Engineer: The target is the Actinomycetes type II/IV secretion system ATPase TadZ/CpaE.

Target sequence: MAGSRGKRSGTVVTVFAAKGGCGKTTFATNLAIALHANGARRTCLVDLDLNFGDLAATLTLQPHRALADSLPLSQRAVWSHTSIATYRPGLDCVLAPVRPGAAERIPATQVRALLTLLPTLYEYVVIDTPAQLSTHVLAAFDYSHHHVLLTTPERPALKNLRNTLDMLDLLAFGQTSRSIVVNRANGHAGITAEDIDGVVRNPIAAYLPSTWELSASVNRGVPLAESAPGHPFSLAVRRFADTRIRGGEVVAVNQETGREPPPG

Starting nanobody, numbered sequentially rather than by an antibody scheme: EVQLVESGGGLVQAGGSLRLSCAASGSISNILLVGWYRQAPGKQRVVVASIDDDGDLTYSNSVKGRFTISRDNAKNTVYLQMNSLKPEDTAVYYCWLLLQDPQLYWGQGTQVTVSS

This is the structural model for those sequences.
Amino acid sequence: MAGSRGKRSGTVVTVFAAKGGCGKTTFATNLAIALHANGARRTCLVDLDLNFGDLAATLTLQPHRALADSLPLSQRAVWSHTSIATYRPGLDCVLAPVRPGAAERIPATQVRALLTLLPTLYEYVVIDTPAQLSTHVLAAFDYSHHHVLLTTPERPALKNLRNTLDMLDLLAFGQTSRSIVVNRANGHAGITAEDIDGVVRNPIAAYLPSTWELSASVNRGVPLAESAPGHPFSLAVRRFADTRIRGGEVVAVNQETGREPPPG
Amino acid sequence: EVQLVESGGGLVQAGGSLRLSCAASGSISNILLVGWYRQAPGKQRVVVASIDDDGDLTYSNSVKGRFTISRDNAKNTVYLQMNSLKPEDTAVYYCWLLLQDPQLYWGQGTQVTVSS
């Protein structure tokens, strides 16, 4: 399955975190804004939390198109309760079904078919996943060019990330880069960069600050990367997008940790 | 906490068969995948077979057609039937189990040695 996409097809990015409440949807939304680049790159943000996703409410979207209208006939019935909405020109969002139980009727093979189609229509596809694994989430990992793994600097969250890394190593998803993002990096006394490195044993691609402006942006439905592009959170997300997603794996910015990127 | 115990390994001549068993105990819920991997001395581990929660099976190319993974949910046991064994199959075999809240478990392993 991996490697069937042409060089000109879009880039698929899966954002995952094993624990709820770590800011995954907020990060995925702001990453999609950064990749969209004010209309320069067609981008799709996919809410793969098909039972409990709230992307429409988070962005104050009014879905008015059926996703099925854009699909081959064989896929239309499966996706009949799924909407696609435009947030900004060139930035579309595939939304979780609003009808209870609709997600249980979507087989993993249909998720795979959708993820084959979307990169032919968009330059970037950003997938926001639920914290619970499923065959849907495994399909997203399998079809992604990039796995973005979010954590916070708390011992339980770091253990959950280690388990996720062990799973990804075991299942050997090929042709996929991996980037680890530590959210809410400020203010956690007693957890050092060395502590994080000892558990994670993989390079950290980005550290994101915790800030009250981020909560305010969520309540207003306007992501911080759009409303305040100069904010440290917005700059960190844009730097991550530019260095890790657009340019592939490059030398990571050496921030608060003092770590040098490893040589080539 | 989940515990996995493998059994059924041993010494066998090339062309022979073995059946590995993996008994799971403890607080087991929301299983996404179960499977087997093997590790030969000095080599990296390789997943040889798995079953997902939809019942879909996956095999590595090196064992496809010779190995069969199966599962008995009533006994919380996973099996690996290994036929037409080759010296290259010599390894320690580990069963593993992945939960949906991504907890990964594996057992102590069982040695399989295939003589020429």

Analyst: All structures and binding changes here are computed predictions, not laboratory measurements.

Engineer: I only have budget for variants that improve binding. Does L32A qualify? The binder's L32, in CDR1, rests against target L133, S134 and L138.

Analyst: It doesn't; predicted binding falls sharply. No reliable pose emerges, so there are no new contacts to read. Alanine is probably too short to cover the hydrophobic surface those two target leucines offer.

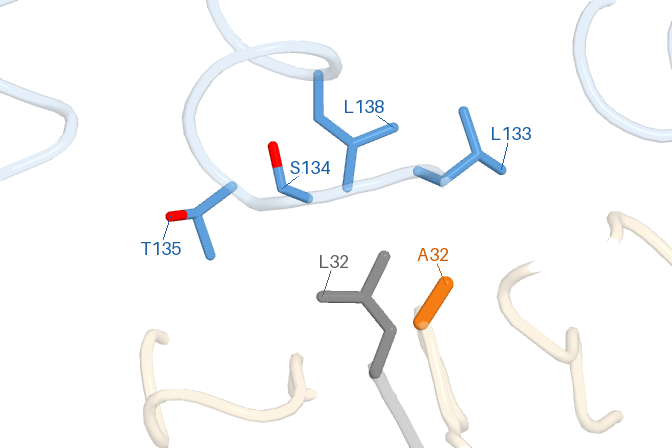
L32A beside target L133, S134 and L138, with the old side chain gray, the new one orange and target residues blue. Here and below, any dashes link polar atoms that lie close in one sampled model; some don't hold up in repeat predictions, and the text doesn't count them.

Engineer: In CDR2, the binder's D52 touches target T135. Does D52R give the target a stronger partner than the incumbent, our best design so far?

Analyst: No, a much weaker one is predicted, and its placement is uncertain. The mutation reverses the charge and lengthens the side chain. Repulsion from nearby target R112 is one possible cause.

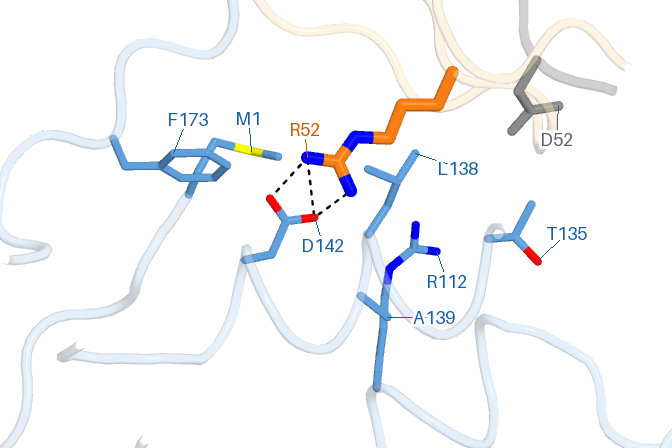
D52R with target R112, T135, L138 and D142.

Engineer: Evaluate L32P+Q103N: better binder, worse binder, or equivalent? It changes the leucine facing target L133 and L138, plus the CDR3 glutamine that hydrogen-bonds to target N163.

Analyst: A far worse binder, as modelled, with no dependable pose. Proline may distort CDR1, and the shorter asparagine may not reach its partner. This variant can't separate the two effects.

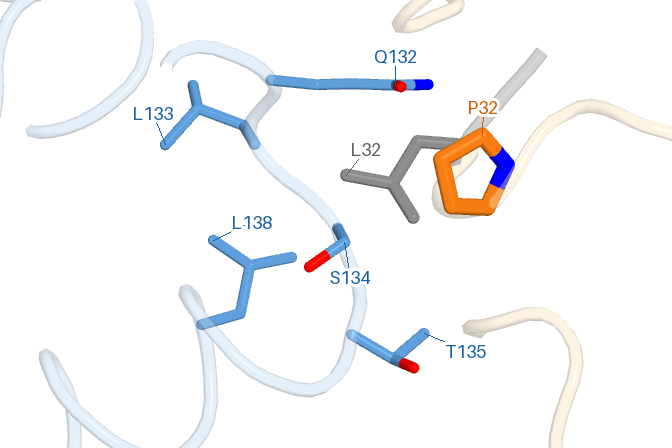
L32P with target Q132, L133, S134 and L138.

Engineer: Tell me if D52Y compromises binding. It puts an aromatic ring where the aspartate meets target T135.

Analyst: No, predicted binding is intact, at about the same level. The tyrosine keeps target T135 and also reaches L138, while the binder's L33 loses touch with target L171. The gain and loss may cancel. Without an improvement, the starting design remains the incumbent.

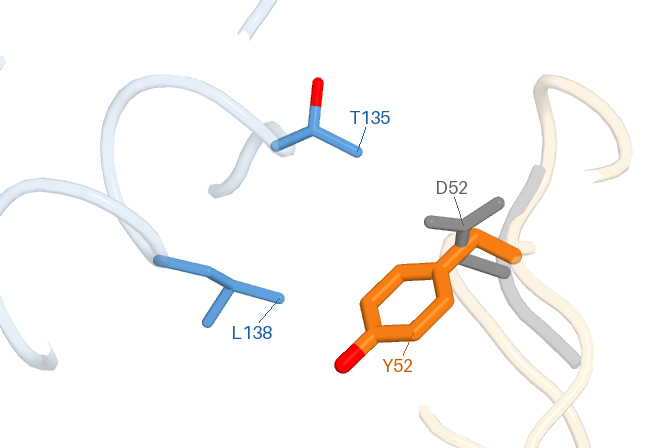
D52Y with target T135 and L138.

Engineer: Does L32P+L104I earn a place in my budget? Alongside the CDR1 contact with target L133 and L138, it changes CDR3's L104, which lies against target D166 and L170.

Analyst: It doesn't; expected binding drops steeply, and the complex has no trustworthy arrangement. Proline restricts the backbone, and isoleucine moves a branch closer to it. Either could spoil the fit, so neither can take the blame alone.

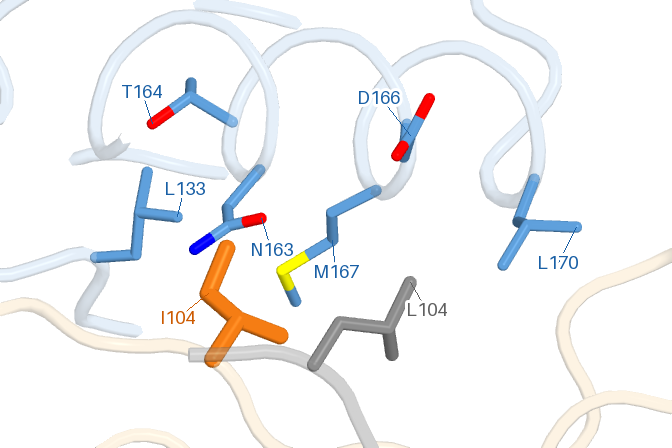
L104I with target L133, N163, D166, M167 and L170.

Engineer: The binder's Q100, in CDR3, contacts target Q132 and L133 and makes a backbone-to-backbone hydrogen bond with the latter. Would Q100Y make a stronger partner?

Analyst: No, a far weaker one in the prediction, with no clear binding position. Tyrosine has the same backbone groups, but its rigid ring may not fit beside this target loop while the backbones stay close enough to bond.

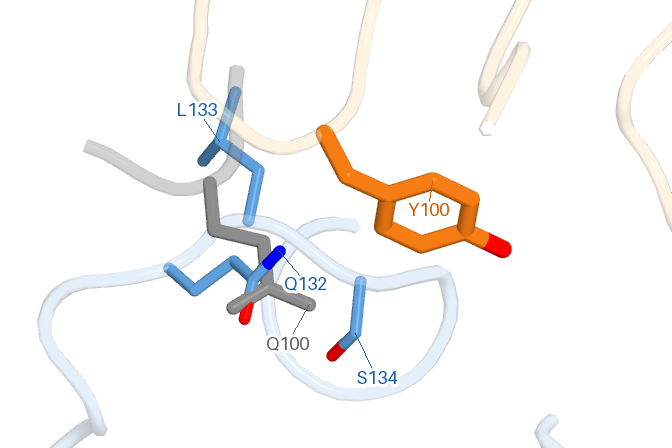
Q100Y with target Q132, L133 and S134.

Engineer: Evaluate L104N, which puts a polar amide where leucine meets target D166 and L170: better, worse, or equivalent?

Analyst: A worse binder, by the prediction. The asparagine makes no consistent contact, and the nanobody shifts. Its R45 and V47 leave target L170, and its L33 leaves target L171. In exchange, binder Y37 hydrogen-bonds to the backbone of target L170, binder W106 leans on that same leucine, and binder D54 hydrogen-bonds to target T135. These apparently don't make up for the lost hydrophobic packing.

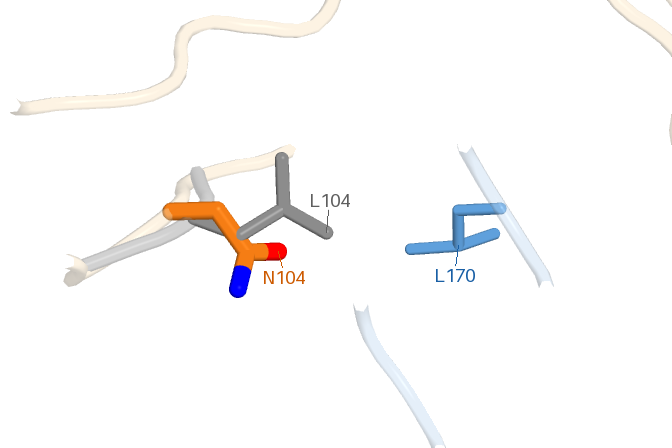
L104N near target L170, with the old binder superimposed on the new pose.

Engineer: Tell me if L104I alone compromises binding. It keeps a hydrophobic side chain at the position facing target D166 and L170.

Analyst: Yes, predicted binding is compromised, and the pose is unresolved. Isoleucine matches leucine in size, so shape seems to matter against this target helix. The loss is smaller than with L32P+L104I, suggesting that the proline does harm of its own.

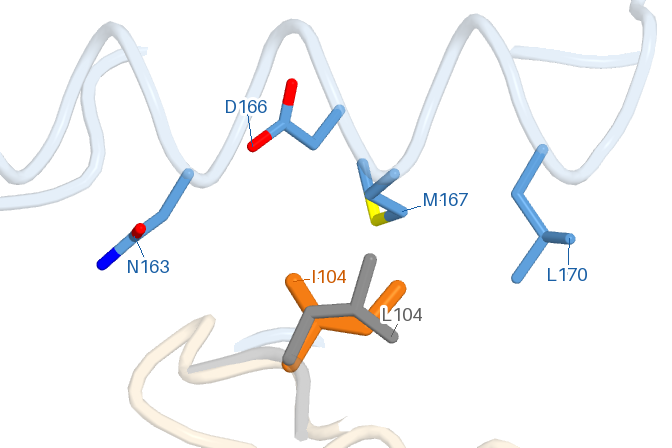
L104I with target N163, D166, M167 and L170.

Engineer: Is N30V+L98H worth my budget? In CDR1, N30 only grazes target Q132; in CDR3, L98 sits against target L133 and M167.

Analyst: It isn't; computed binding goes down a long way, leaving no credible pose. A polar histidine ring may sit badly between those hydrophobic target residues, but the valine could also contribute.

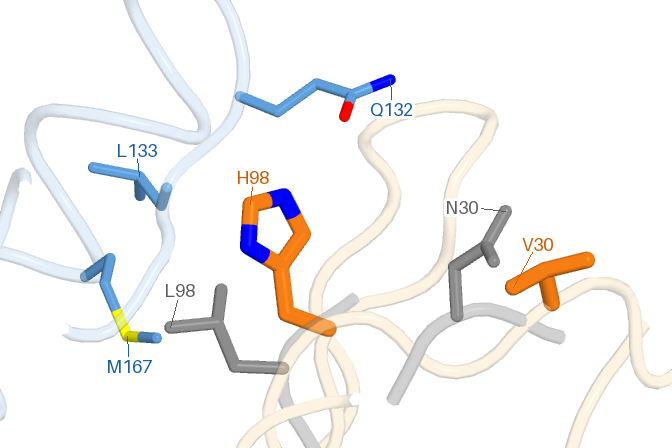
N30V+L98H with target Q132, L133 and M167.

Engineer: Check whether L104F makes a stronger partner than the incumbent. It enlarges the side chain touching target D166 and L170.

Analyst: No, a much weaker one is expected, and its contacts can't be assigned with confidence. The ring may be too bulky for the space along the helix. Hydrophobicity alone doesn't appear to satisfy this position.

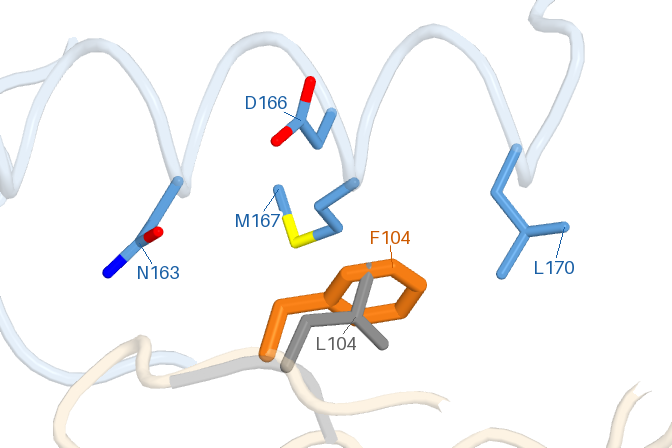
L104F with target N163, D166, M167 and L170.

Engineer: Evaluate the same swap in CDR1, L32F, where leucine meets target L133, S134 and L138.

Analyst: A worse binder is predicted. Phenylalanine retains those contacts and adds target T135, but binder D52 loses T135 and binder R45 loses target L170. The ring may crowd its neighbors, gaining local contact at the expense of the wider fit.

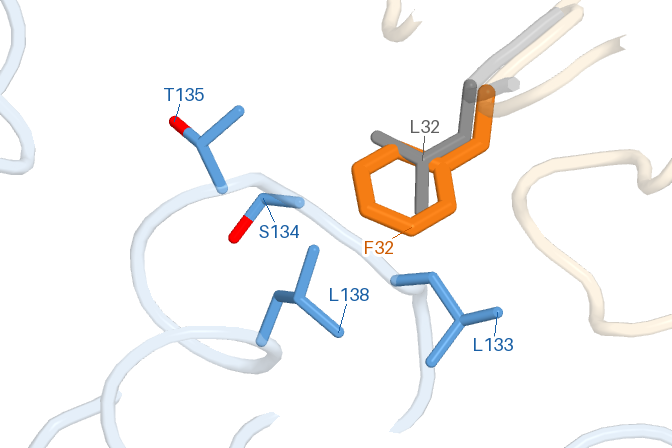
L32F with target L133, S134, T135 and L138.

Engineer: Tell me if L32V compromises binding. It shortens that same leucine against target L133, S134 and L138.

Analyst: It doesn't; it strengthens predicted binding, and this variant becomes the incumbent. Valine keeps the leucine's partners. Binder D54 now touches and hydrogen-bonds to target T135, and binder P102 reaches target N163, though binder Q100 stops packing against target L133. Valine plausibly covers the patch better than alanine while leaving its neighbors more room than leucine or phenylalanine does.

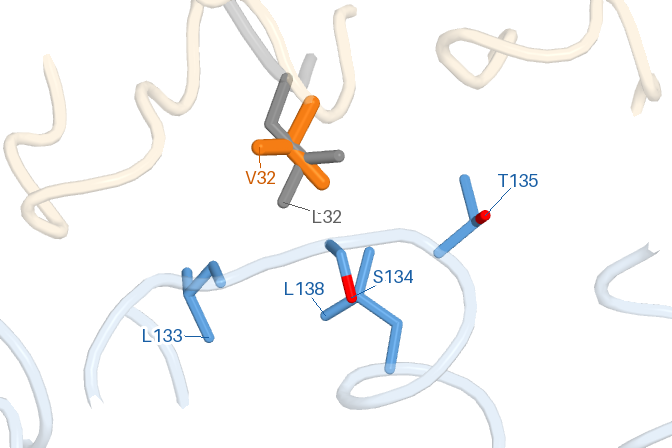
L32V with target L133, S134, T135 and L138.

Engineer: With L32V carried forward, does L104T qualify for the budget? It replaces the leucine on target D166 and L170 with a small polar residue.

Analyst: It doesn't; modelled binding falls heavily, with no convincing pose. Threonine branches near the backbone like isoleucine and is polar like asparagine, so it may combine their drawbacks. The incumbent keeps L104.

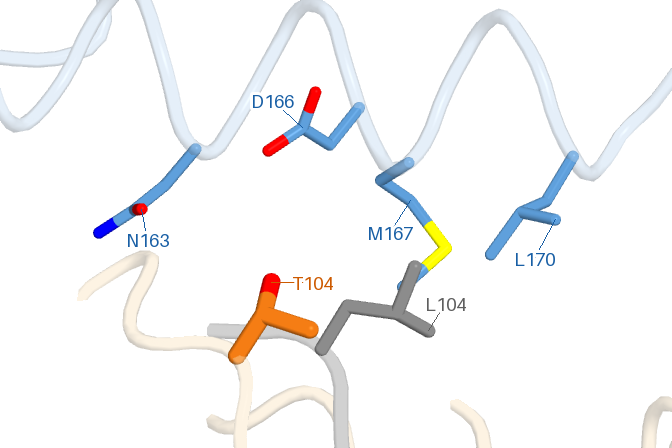
L104T with target N163, D166, M167 and L170.

Engineer: The incumbent's P102, in CDR3, contacts target A18, L133, N163 and T164. Does P102V give the target a stronger partner?

Analyst: Yes, a stronger partner is predicted, making L32V+P102V the incumbent. Valine holds those contacts and adds target F16, on a strand, and M167, on a helix. Removing the proline ring may let the loop settle a branched hydrophobic side chain deeper into this site.

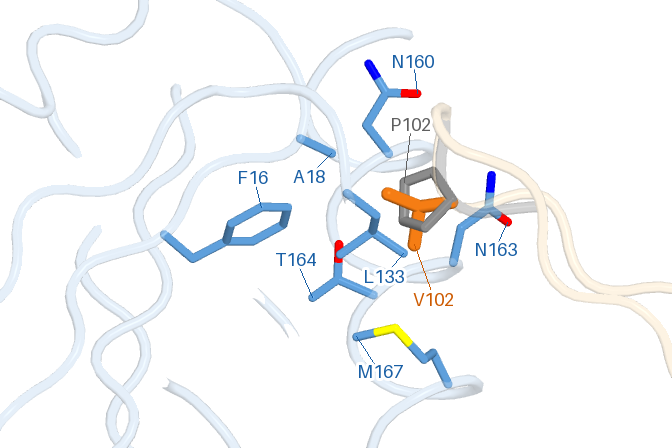
P102V with target F16, A18, L133, N163, T164 and M167.

Engineer: Evaluate D53S+L98G on that incumbent: better, worse, or equivalent? In CDR2, D53 only brushes target T135, while CDR3's L98 rests on target L133 and M167.

Analyst: A better binder, as computed, so both mutations are kept. The serine still only brushes target T135, the glycine hardly meets target M167, and the pose shifts. Binder V102 gains target N160 and a hydrogen bond from its own backbone to target N163, while giving up T164 and M167. Binder L104 picks up target M167, and binder V32 loses target L138.

Glycine may give CDR3 the room and flexibility to resettle, which histidine would not. Removing the aspartate's charge could matter too, and neither mutation appears alone.

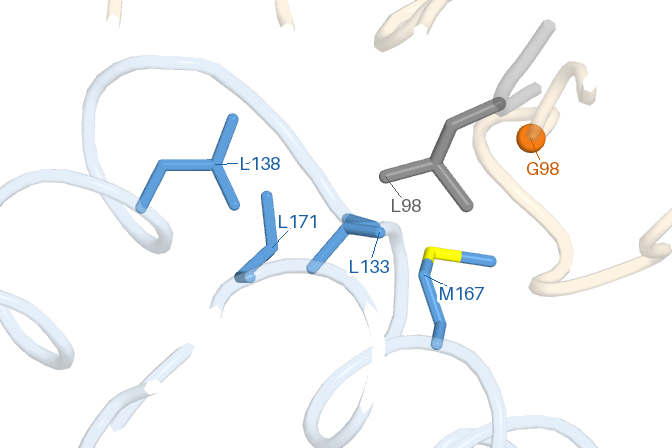
L98G with target L133, L138, M167 and L171.

Engineer: Which design is best overall?

Analyst: The one carrying L32V+D53S+L98G+P102V. It is predicted to bind far better than the starting nanobody, and its interface is modelled with confidence.

Final sequence: EVQLVESGGGLVQAGGSLRLSCAASGSISNIVLVGWYRQAPGKQRVVVASIDSDGDLTYSNSVKGRFTISRDNAKNTVYLQMNSLKPEDTAVYYCWLGLQDVQLYWGQGTQVTVSS

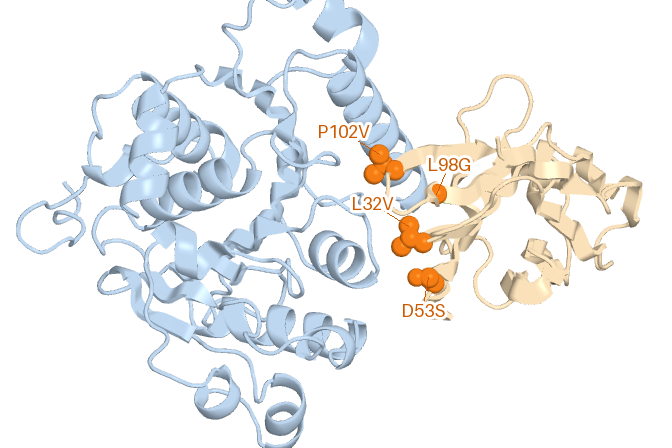
The whole final complex, with the target pale blue, the binder pale orange and the side chains that differ from the start as orange spheres.

Engineer: What does this target want from a binder?

Analyst: The predictions favor closely fitted aliphatic side chains on the surface around target L133, L138, M167 and L170. On the binder, that means valine at 32 against the target loop, valine at 102 reaching target F16 and A18, and leucine at 104 along target D166, M167 and L170. Binder L33 and W96 extend the hydrophobic cover, and framework residues Y37, R45 and V47 gather around target L170, though no variant tests these positions.

Polar contacts complete the modelled interface. The backbones of binder Q100 and V102 hydrogen-bond to target L133 and N163 respectively, and binder D54 bonds to target T135. Salt bridges join binder R45 to target D169 and binder D56 to target R112, although D56 also lies near the like charge of target D142.

The predictions argue against alanine, phenylalanine and probably proline at binder position 32, arginine at 52, tyrosine at 100, and isoleucine, asparagine, phenylalanine or threonine at 104. They also disfavor N30V+L98H, while tyrosine at 52 is merely tolerated. Glycine at 98 is favored together with serine at 53. Across these variants, added bulk never improves predicted binding; the gains come with compact side chains that seem to let the loops settle against the target.